Substitutions in a minibinder against the carbon-monoxide dehydrogenase small subunit

The binder covers a surface of the bacterial carbon-monoxide dehydrogenase small subunit made mostly of loops, with some strand and a short stretch of helix. Methionine, leucine and valine side chains lie there among polar and charged groups. All structures and outcomes here are computed, so the effects on binding, however reasonable they look, are predictions and not measurements.

Target sequence: MKMPVTLNINNTTWNLDIDANATLLEVLRNNVLNQQSVHRSCEEGECGACTVLMDGKPVNSCLVMAASAQGSTIITSEGLMRGDELHPLMKAFVDELGLQCGFCTPGMVMSAYALINQWEDEELSDMDIRKAIEGNLCRCTGYVNIVNSIRRAKQAKDAGNWW

Starting binder, 72 residues: SPAEAEEAELFEQAKRTLLRMYRYAKRHGEAAIKIFAYAAEKGYDFVKNNMSPDNAKEFRALIDEYMAELNQ

The two are predicted to dock like this:
């Protein structure tokens, strides 16, 4: 069954005709939206590769009905870019070697972005970081480097280098 | 009728999606439970706006049951 939906993806409004029971992951990866950085893997919430922001909150897009996302703002890792300029969070991952194959990285970035944006204290502990990313599995990268990347990203935000 | 059959199918999918959200929250602890509460309310809004009042009542009851279990 097809239904019309209006979705706000990376600050662009899209009017789509989708399968009414499609997941947000399926719609994000379709021929129109083409958000290929949102990775398909377990589709049961186990790995977190499909993590996006929905109204600033990190959600597993494979667990969300796309039709229920109407009225919400969806941000993928592609939406953090300013033209060719990497977001400071992404740059921190590169600088701290928080990635290798890059498969888990878009989901990690989204979880970390949500954490840093909502963090009101000056201090962000390693435990706070580890709790925020516990839903994101990475088989290629040591978690120490990911934690260091997120800490470095918090410093960039504190210094005013953040959007 | 065909419209009733389409709604029943869509409602079953909404319930399956809610169950998957619950399982994720149960597996991944407190932060995931907060996200479950948020995402479940978006699902409820969809059911309430697009389906029968009986389906909306059943969906709300499922949300409440899952939240009670997550908060144990």
């Amino acid at each position: 069954m097809k239904m019309p939906v209006t979705l706000n993806i990376n600050n662009t409004t899209w009017n789509l005709d989708i399968d009414a029971n499609a997941t947000l992951l399926e719609v994000l990866r379709n021929n129109v939206l083409n958000q290929q950085s949102v990775h398909r893997s377990c589709e049961e919430g186990e790995c977190g590769a499909c993590t996006v922001l929905m109204d600033g909150k990190p959600v597993n897009s494979c667990l969300v009905m796309a039709a229920s996302a109407q009225g919400s703002t969806i941000i993928t890792s592609e939406g953090l870019m300013r033209g060719d300029e990497l977001h400071p969070l992404m740059k921190a991952f590169v600088d701290e070697l928080g990635l290798q194959c890059g498969f888990c990285t878009p989901g990690m970035v989204m979880s970390a972005y949500a954490l840093i944006n909502q963090w009101e204290d000056e201090e962000l502990s390693d435990m706070d970081i580890r709790k925020a990313i516990e839903g994101n599995l990475c088989r290629c990268t040591g978690y120490v480097n990911i934690v260091n990347s997120i800490r470095r990203a918090k410093q960039a935000k504190d210094a005013g280098n953040w959007w | 009728s065909p419209a009733e059959a389409e709604e029943a199918e869509l409602f079953e999918q909404a319930k399956r999606t809610l169950l998957r959200m619950y399982r994720y929250a149960k597996r991944h602890g407190e932060a995931a439970i907060k996200i479950f509460a948020y995402a479940a309310e978006k699902g409820y809004d969809f059911v309430k706006n697009n389906m029968s009042p009986d389906n909306a009542k059943e969906f709300r009851a499922l949300i409440d049951e899952y939240m009670a279990e997550l908060n144990q």

Two binder helices form the interface. Helix 1 runs from target Met1, Ala20 and Asn21 past Met65 and Leu63 to Gly45 and Asn60. Helix 2 covers target Met54 and Pro58 and continues to Met3, Ala67 and Ser68. Each variant is built on and compared with the working design, the best so far, which at first is the starting binder.

With Q13T, in helix 1, computed binding goes up sharply. Binder Gln13 only rests against target Asn21, whereas threonine hydrogen-bonds to it and also touches target Met65. A short side chain bearing both a hydroxyl and a methyl seems well suited to this mixed polar and nonpolar spot. Binder Lys42 also gains a hydrogen bond to the backbone of target Gln70. Q13T enters the working design.

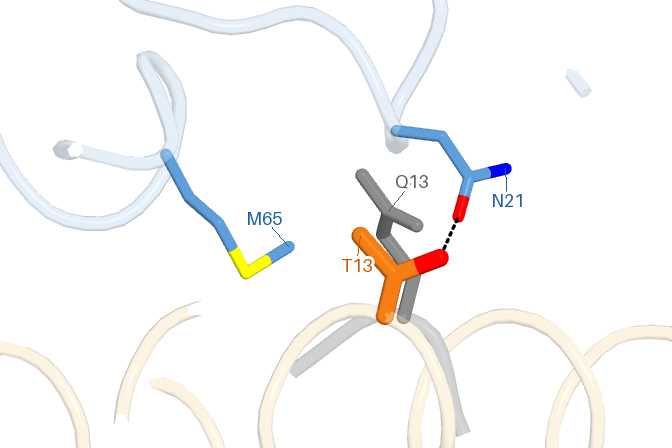
Q13T beside target Asn21 and Met65, with the old side chain in gray, the new one in orange and target residues in blue. Only one of the repeated predictions is pictured each time, with dashes for its possible hydrogen bonds; the discussion ignores those that don't recur across predictions.

R20K leaves computed binding about the same. In the working design, Arg20 of helix 1 lies against target Leu63 and hydrogen-bonds to the backbone of target Glu43. Lysine keeps the Leu63 contact and exchanges the hydrogen bond for a salt bridge to target Glu44, apparently an even trade. Arg20 stays.

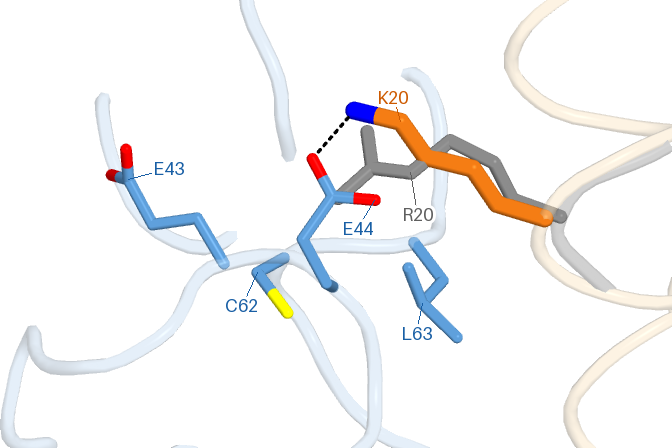
R20K with target Glu43, Glu44, Cys62 and Leu63.

The modelled interface deteriorates greatly with E9Y. Binder Glu9, in helix 1, only grazes target Asn21, while tyrosine lies against both Asn21 and Met1 of the target. Binder Lys42 loses its bond to target Gln70. The ring may be too bulky for this edge, but the contacts do not clearly explain so large a loss, and Glu9 is kept.

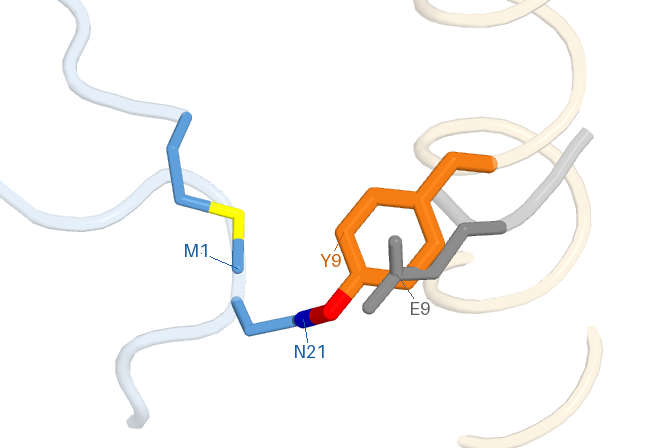
E9Y near target Met1 and Asn21.

T13H/R27N sends computed binding far down. Binder His13 still touches target Asn21 and Met65, with a hydrogen bond to the Asn21 backbone, but binder Thr17 loses target Val64. Further along helix 1, Asn27 gives up the faint contact of arginine with target Glu46. The larger histidine may shift the helix, though the two effects cannot be separated. Neither substitution is kept.

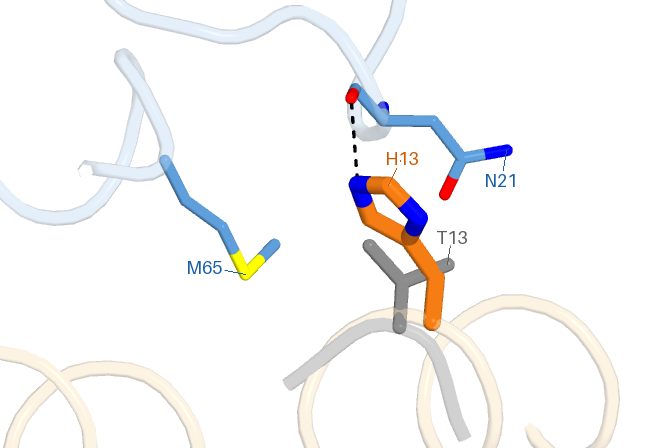
T13H with target Asn21 and Met65.

With M21L, in helix 1, the modelled interface deteriorates severely. Leucine touches target Leu63 as methionine does, but its neighbours rearrange: binder Thr17 moves from target Val64 to Leu63, binder Thr13 loses target Met65, and binder Lys42 loses target Gln70. A branched side chain probably fits this loop less easily than a flexible, unbranched one. The working design is unchanged.

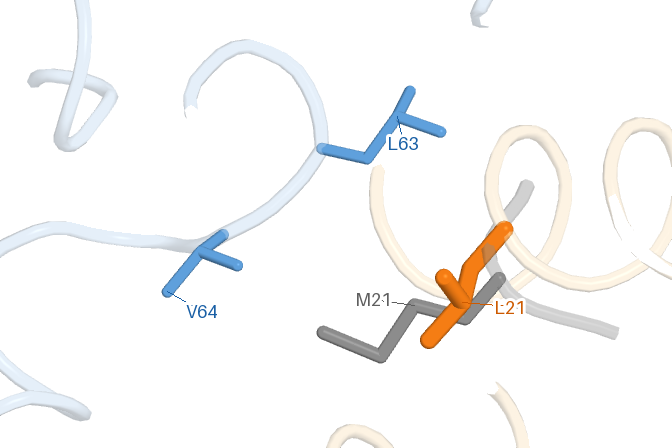
M21L beside target Leu63 and Val64.

Computed binding goes down steeply for A14I/T17I. In the working design, these helix 1 residues face the same target loop, Ala14 brushing Met65 and Thr17 resting on Val64 and Met65. The variant cannot be placed reliably on the target, so there are no new contacts to interpret. Crowding by the isoleucines is one possible cause, and the pair is dropped.

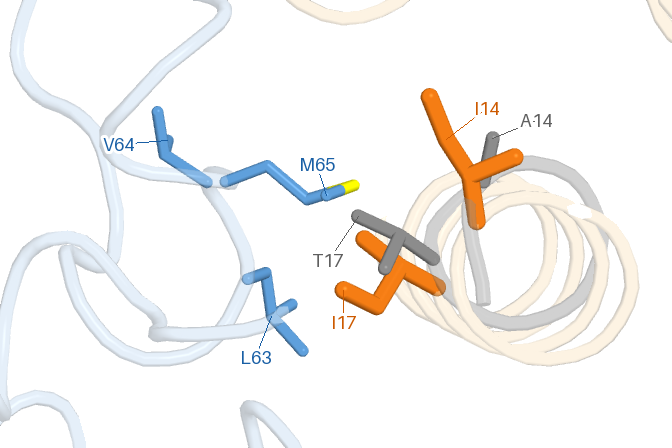
A14I/T17I with target Leu63, Val64 and Met65.

A39Q improves the modelled interface. Binder Ala39, in helix 2, has no lasting contact with the target, while glutamine reaches Val59 on a target strand. Filling this space appears to outweigh the loss of binder Glu6's contact with target Met1 and of a hydrogen bond from binder Tyr38 to target Ser72. The working design now carries Q13T/A39Q.

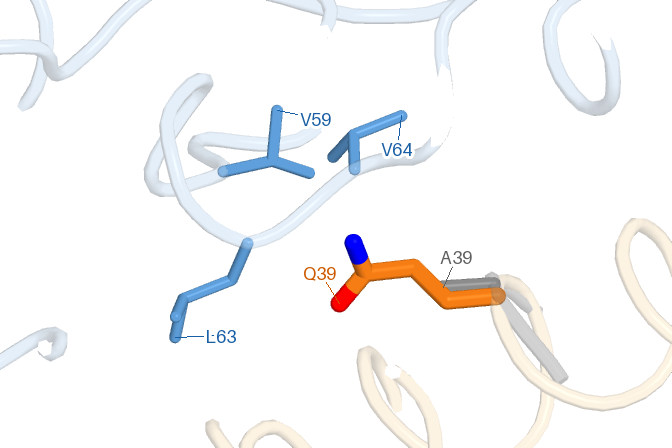
A39Q near target Val59, Leu63 and Val64.

For I35M, a turn earlier in helix 2, computed binding goes down by a wide margin. Methionine keeps isoleucine's contact with target Pro58 and adds Val59. Other contacts appear too, including a hydrogen bond from binder Gln39 to the target Leu63 backbone and a salt bridge from binder Lys42 to target Asp55. However, binder His28 and Lys42 lose their hydrogen bonds to target Glu134 and Gln70, respectively, and binder Tyr38 no longer lies against Asp55. The longer side chain may unsettle the binder's seating, and Ile35 stays.

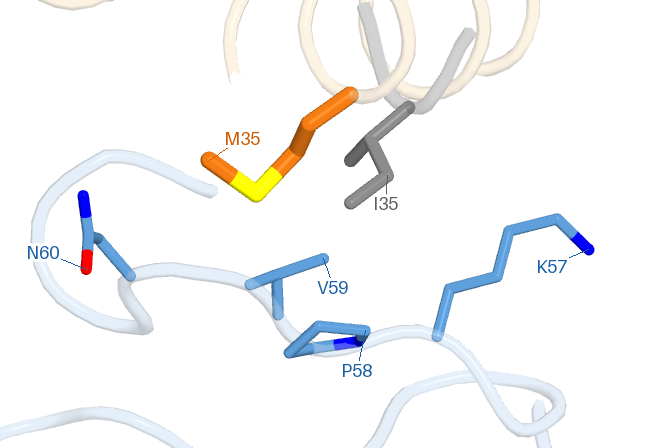
I35M with target Lys57, Pro58, Val59 and Asn60.

The modelled interface deteriorates with Q39R. Arginine retains target Val59 and adds a hydrogen bond to the target Leu63 backbone, and binder Arg20 gains a salt bridge to target Glu44. Against that, binder Met21, Tyr38 and Lys42 lose target Leu63, Met54 and Gln70, respectively. Glutamine seems long enough to reach the target without displacing its neighbours, and it is retained.

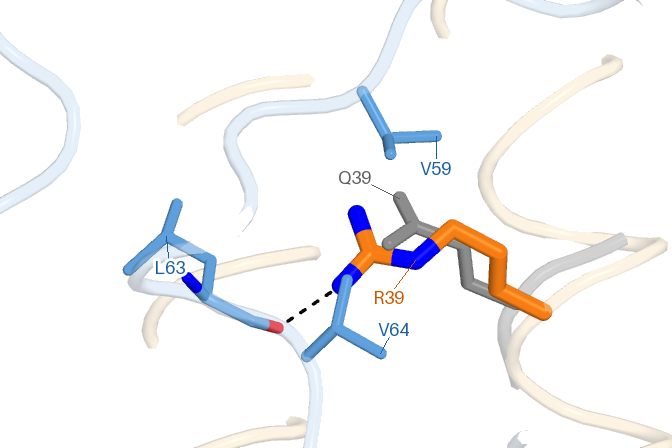
Q39R near target Val59, Leu63 and Val64.

E9D/I35V makes little difference to computed binding. Binder Asp9 forms a hydrogen bond to target Asn21, which glutamate only grazes. Binder Val35 exchanges firm contact with target Pro58 for light touches along Lys57, Pro58 and Val59. A gain may offset a loss, or both changes may be neutral. Neither is carried forward.

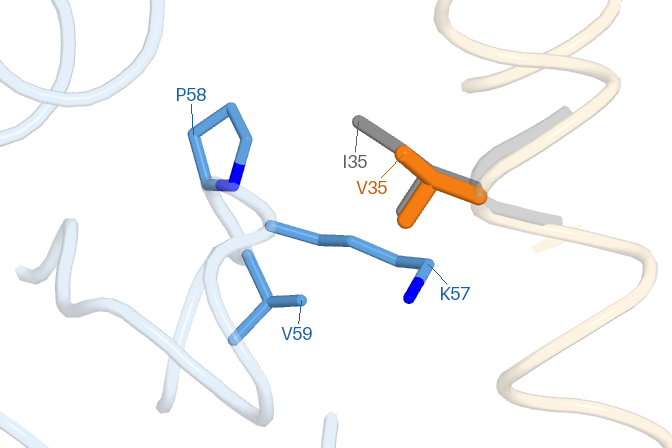
I35V beside target Lys57, Pro58 and Val59.

With H28E, computed binding goes down. Binder His28, late in helix 1, leans on target Glu134 and hydrogen-bonds to it. Glutamate removes that bond and sets one negative charge beside another, the likely source of the penalty. Binder Lys42 also loses its bond to target Gln70. His28 remains.

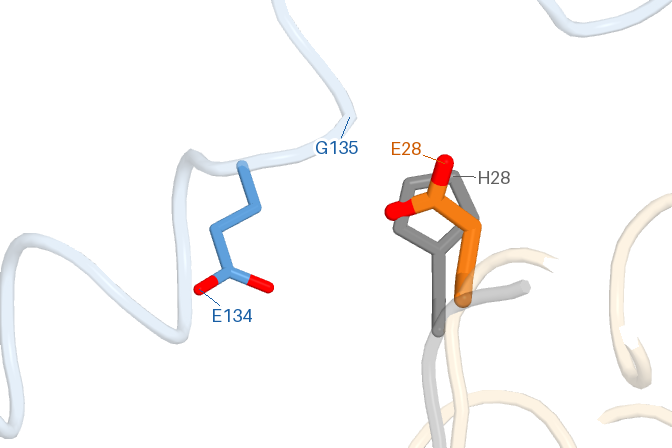
H28E with target Glu134 and Gly135.

The modelled interface holds about level with K42L. Binder Lys42, in helix 2, lies on target Met54 and hydrogen-bonds to target Ser72 and the Gln70 backbone, whereas leucine only skims Met54, Ser68 and Ser72. These bonds therefore look dispensable, and losing the one to Gln70 is unlikely by itself to explain the earlier declines. The working design keeps lysine.

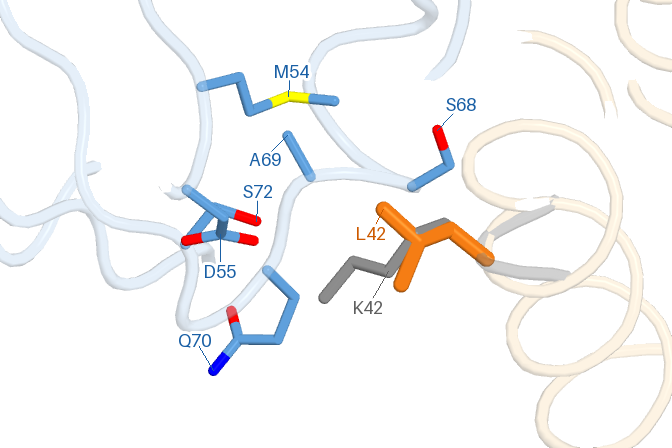
K42L among target Met54, Asp55, Ser68, Ala69, Gln70 and Ser72.

M21F brings computed binding down. In the current working design, Met21 touches both Leu63 and Val64 of the target, and phenylalanine keeps only Leu63. As with leucine, hydrophobic character is not enough, perhaps because a rigid ring cannot follow the contour of the loop. The variant is set aside.

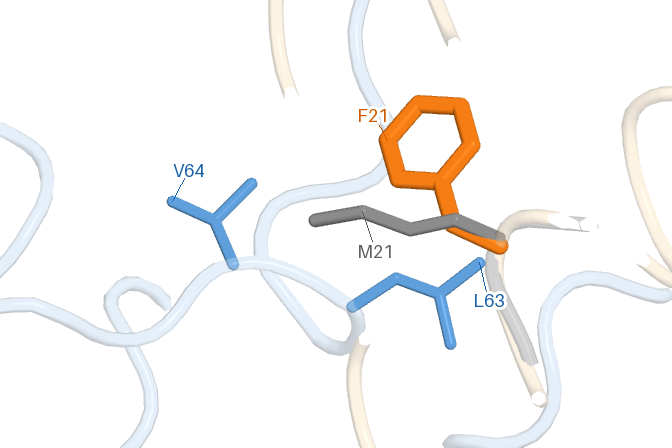
M21F beside target Leu63 and Val64.

F46A causes the modelled interface to deteriorate sharply. Binder Phe46, in helix 2, sits among target Met3, Met65, Ala67 and Ser68. Alanine reaches only Ser68, and binder Thr13 loses target Met65 as well. Removing the ring presumably leaves this largely nonpolar patch uncovered, so Phe46 looks like an anchor. It stays.

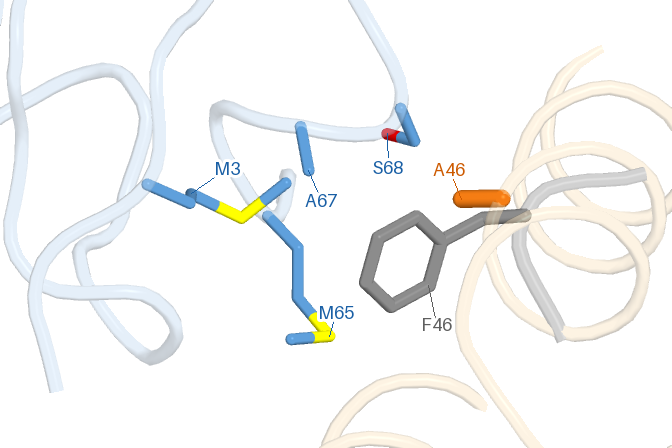
F46A with target Met3, Met65, Ala67 and Ser68.

Computed binding is essentially unchanged by N50I. One turn beyond binder Phe46, asparagine and isoleucine alike make only glancing contact with target Met3, so the added hydrophobic surface probably goes unused. Binder Tyr38 regains its hydrogen bond to target Ser72 without evident benefit. Asn50 is kept.

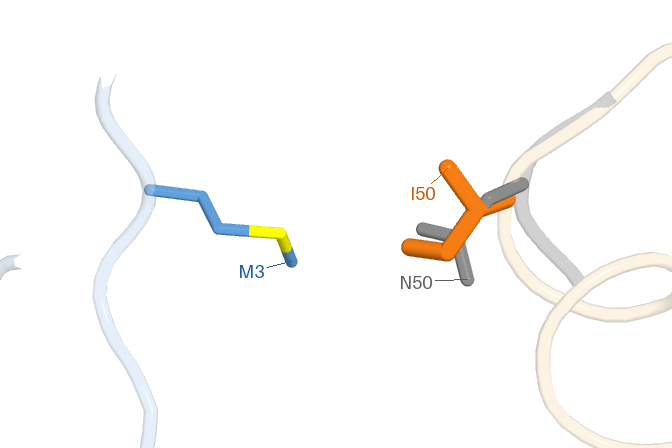
N50I near target Met3.

With A14I/N50W, computed binding goes down heavily. Both new side chains make fuller contact, Ile14 with target Met65 and Trp50 with target Met3. Yet binder Phe46 loses Met65, and binder Thr13 sits less closely against target Asn21, suggesting that the new bulk displaces established contacts. A14I is common to this variant and A14I/T17I, which makes it a suspect, but it is not tested alone. The pair is discarded.

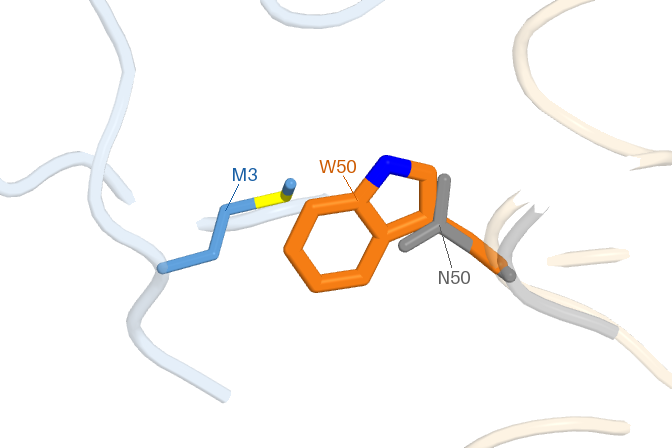
N50W near target Met3.

A3E/K26R leaves the modelled interface much as it is. Neither helix 1 position has a stable contact with the target before or after substitution, which fits the outcome. Binder Glu6 returns to target Met1 to no apparent effect, and neither substitution is adopted.

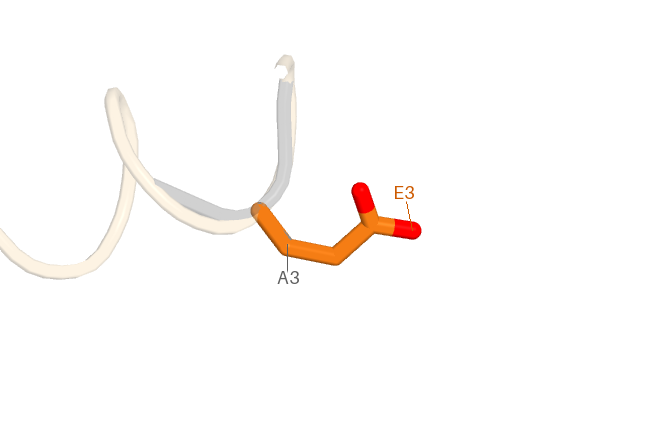
A3E, with no target residue close enough to be drawn.

Computed binding goes up with L10V/M21Q. In helix 1, Val10 keeps leucine's contact with target Ala20 and exchanges target Asn21 for Met1, which binder Glu6 also touches again. Binder Gln21 replaces methionine's nonpolar contacts with target Leu63 and Val64 by a hydrogen bond to the Leu63 backbone. Glutamine is slender and flexible like methionine, and its amide may satisfy a backbone group that leucine and phenylalanine cannot. Neither substitution can be credited alone, and both enter the working design.

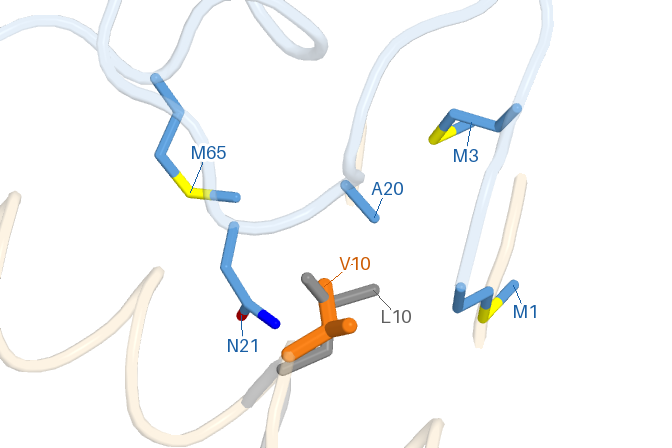
L10V with target Met1, Met3, Ala20, Asn21 and Met65.

Y38A leaves computed binding about where it is. Binder Tyr38, in helix 2, lies across target Met54, Asp55 and Lys57 and hydrogen-bonds to Asp55, and alanine keeps none of this. Other binder residues may compensate: Ile35 reaches target Lys57, Gln21 settles against target Leu63, and Lys42 trades its bond to target Gln70 for a salt bridge to Asp55. Tyr38 is retained.

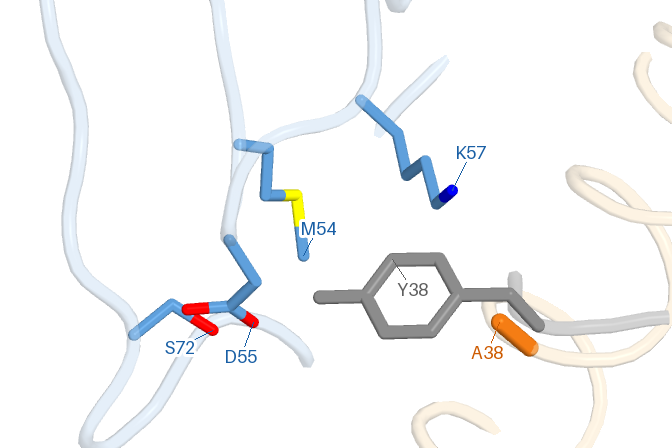
Y38A with target Met54, Asp55, Lys57 and Ser72.

The best design overall carries L10V/Q13T/M21Q/A39Q. Its computed binding is far above that of the starting binder, and its interface is predicted with confidence.

Final sequence: SPAEAEEAEVFETAKRTLLRQYRYAKRHGEAAIKIFAYQAEKGYDFVKNNMSPDNAKEFRALIDEYMAELNQ

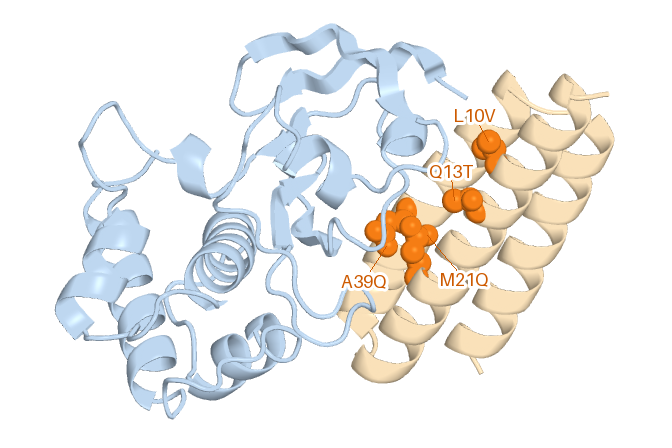
The final complex, with the target in pale blue, the binder in pale orange and the side chains that differ from the start as orange spheres.

Along binder helix 1, the predictions favor compact or flexible side chains that combine close fit with hydrogen bonding. Threonine is preferred at position 13, against target Asn21 and Met65, and the best design keeps small Ala14 and Thr17 nearby. Binder position 21 does best with a slender side chain at target Leu63, either methionine or, better when paired with Val10, glutamine. Arginine and lysine serve equally at binder position 20, and histidine at 28 suits target Glu134. Binder Tyr24 covers target Gly45, Asn60 and Leu63, though its importance is untested.

Along binder helix 2, the predictions favor phenylalanine at 46 on the patch around target Met3 and Met65, isoleucine at 35 on target Pro58, and glutamine at 39 reaching target Val59. Binder Tyr38 and Lys42 each tolerate the one replacement tried, despite their extensive contacts. The models disfavor a binder with alanine at 46, a negative charge at 28, leucine or phenylalanine at 21, tyrosine at 9, methionine at 35 or arginine at 39, and, less certainly, added bulk around 13, 14 and 17. On this surface, a larger side chain that adds contacts of its own while disturbing those of its neighbours tends to lower predicted binding.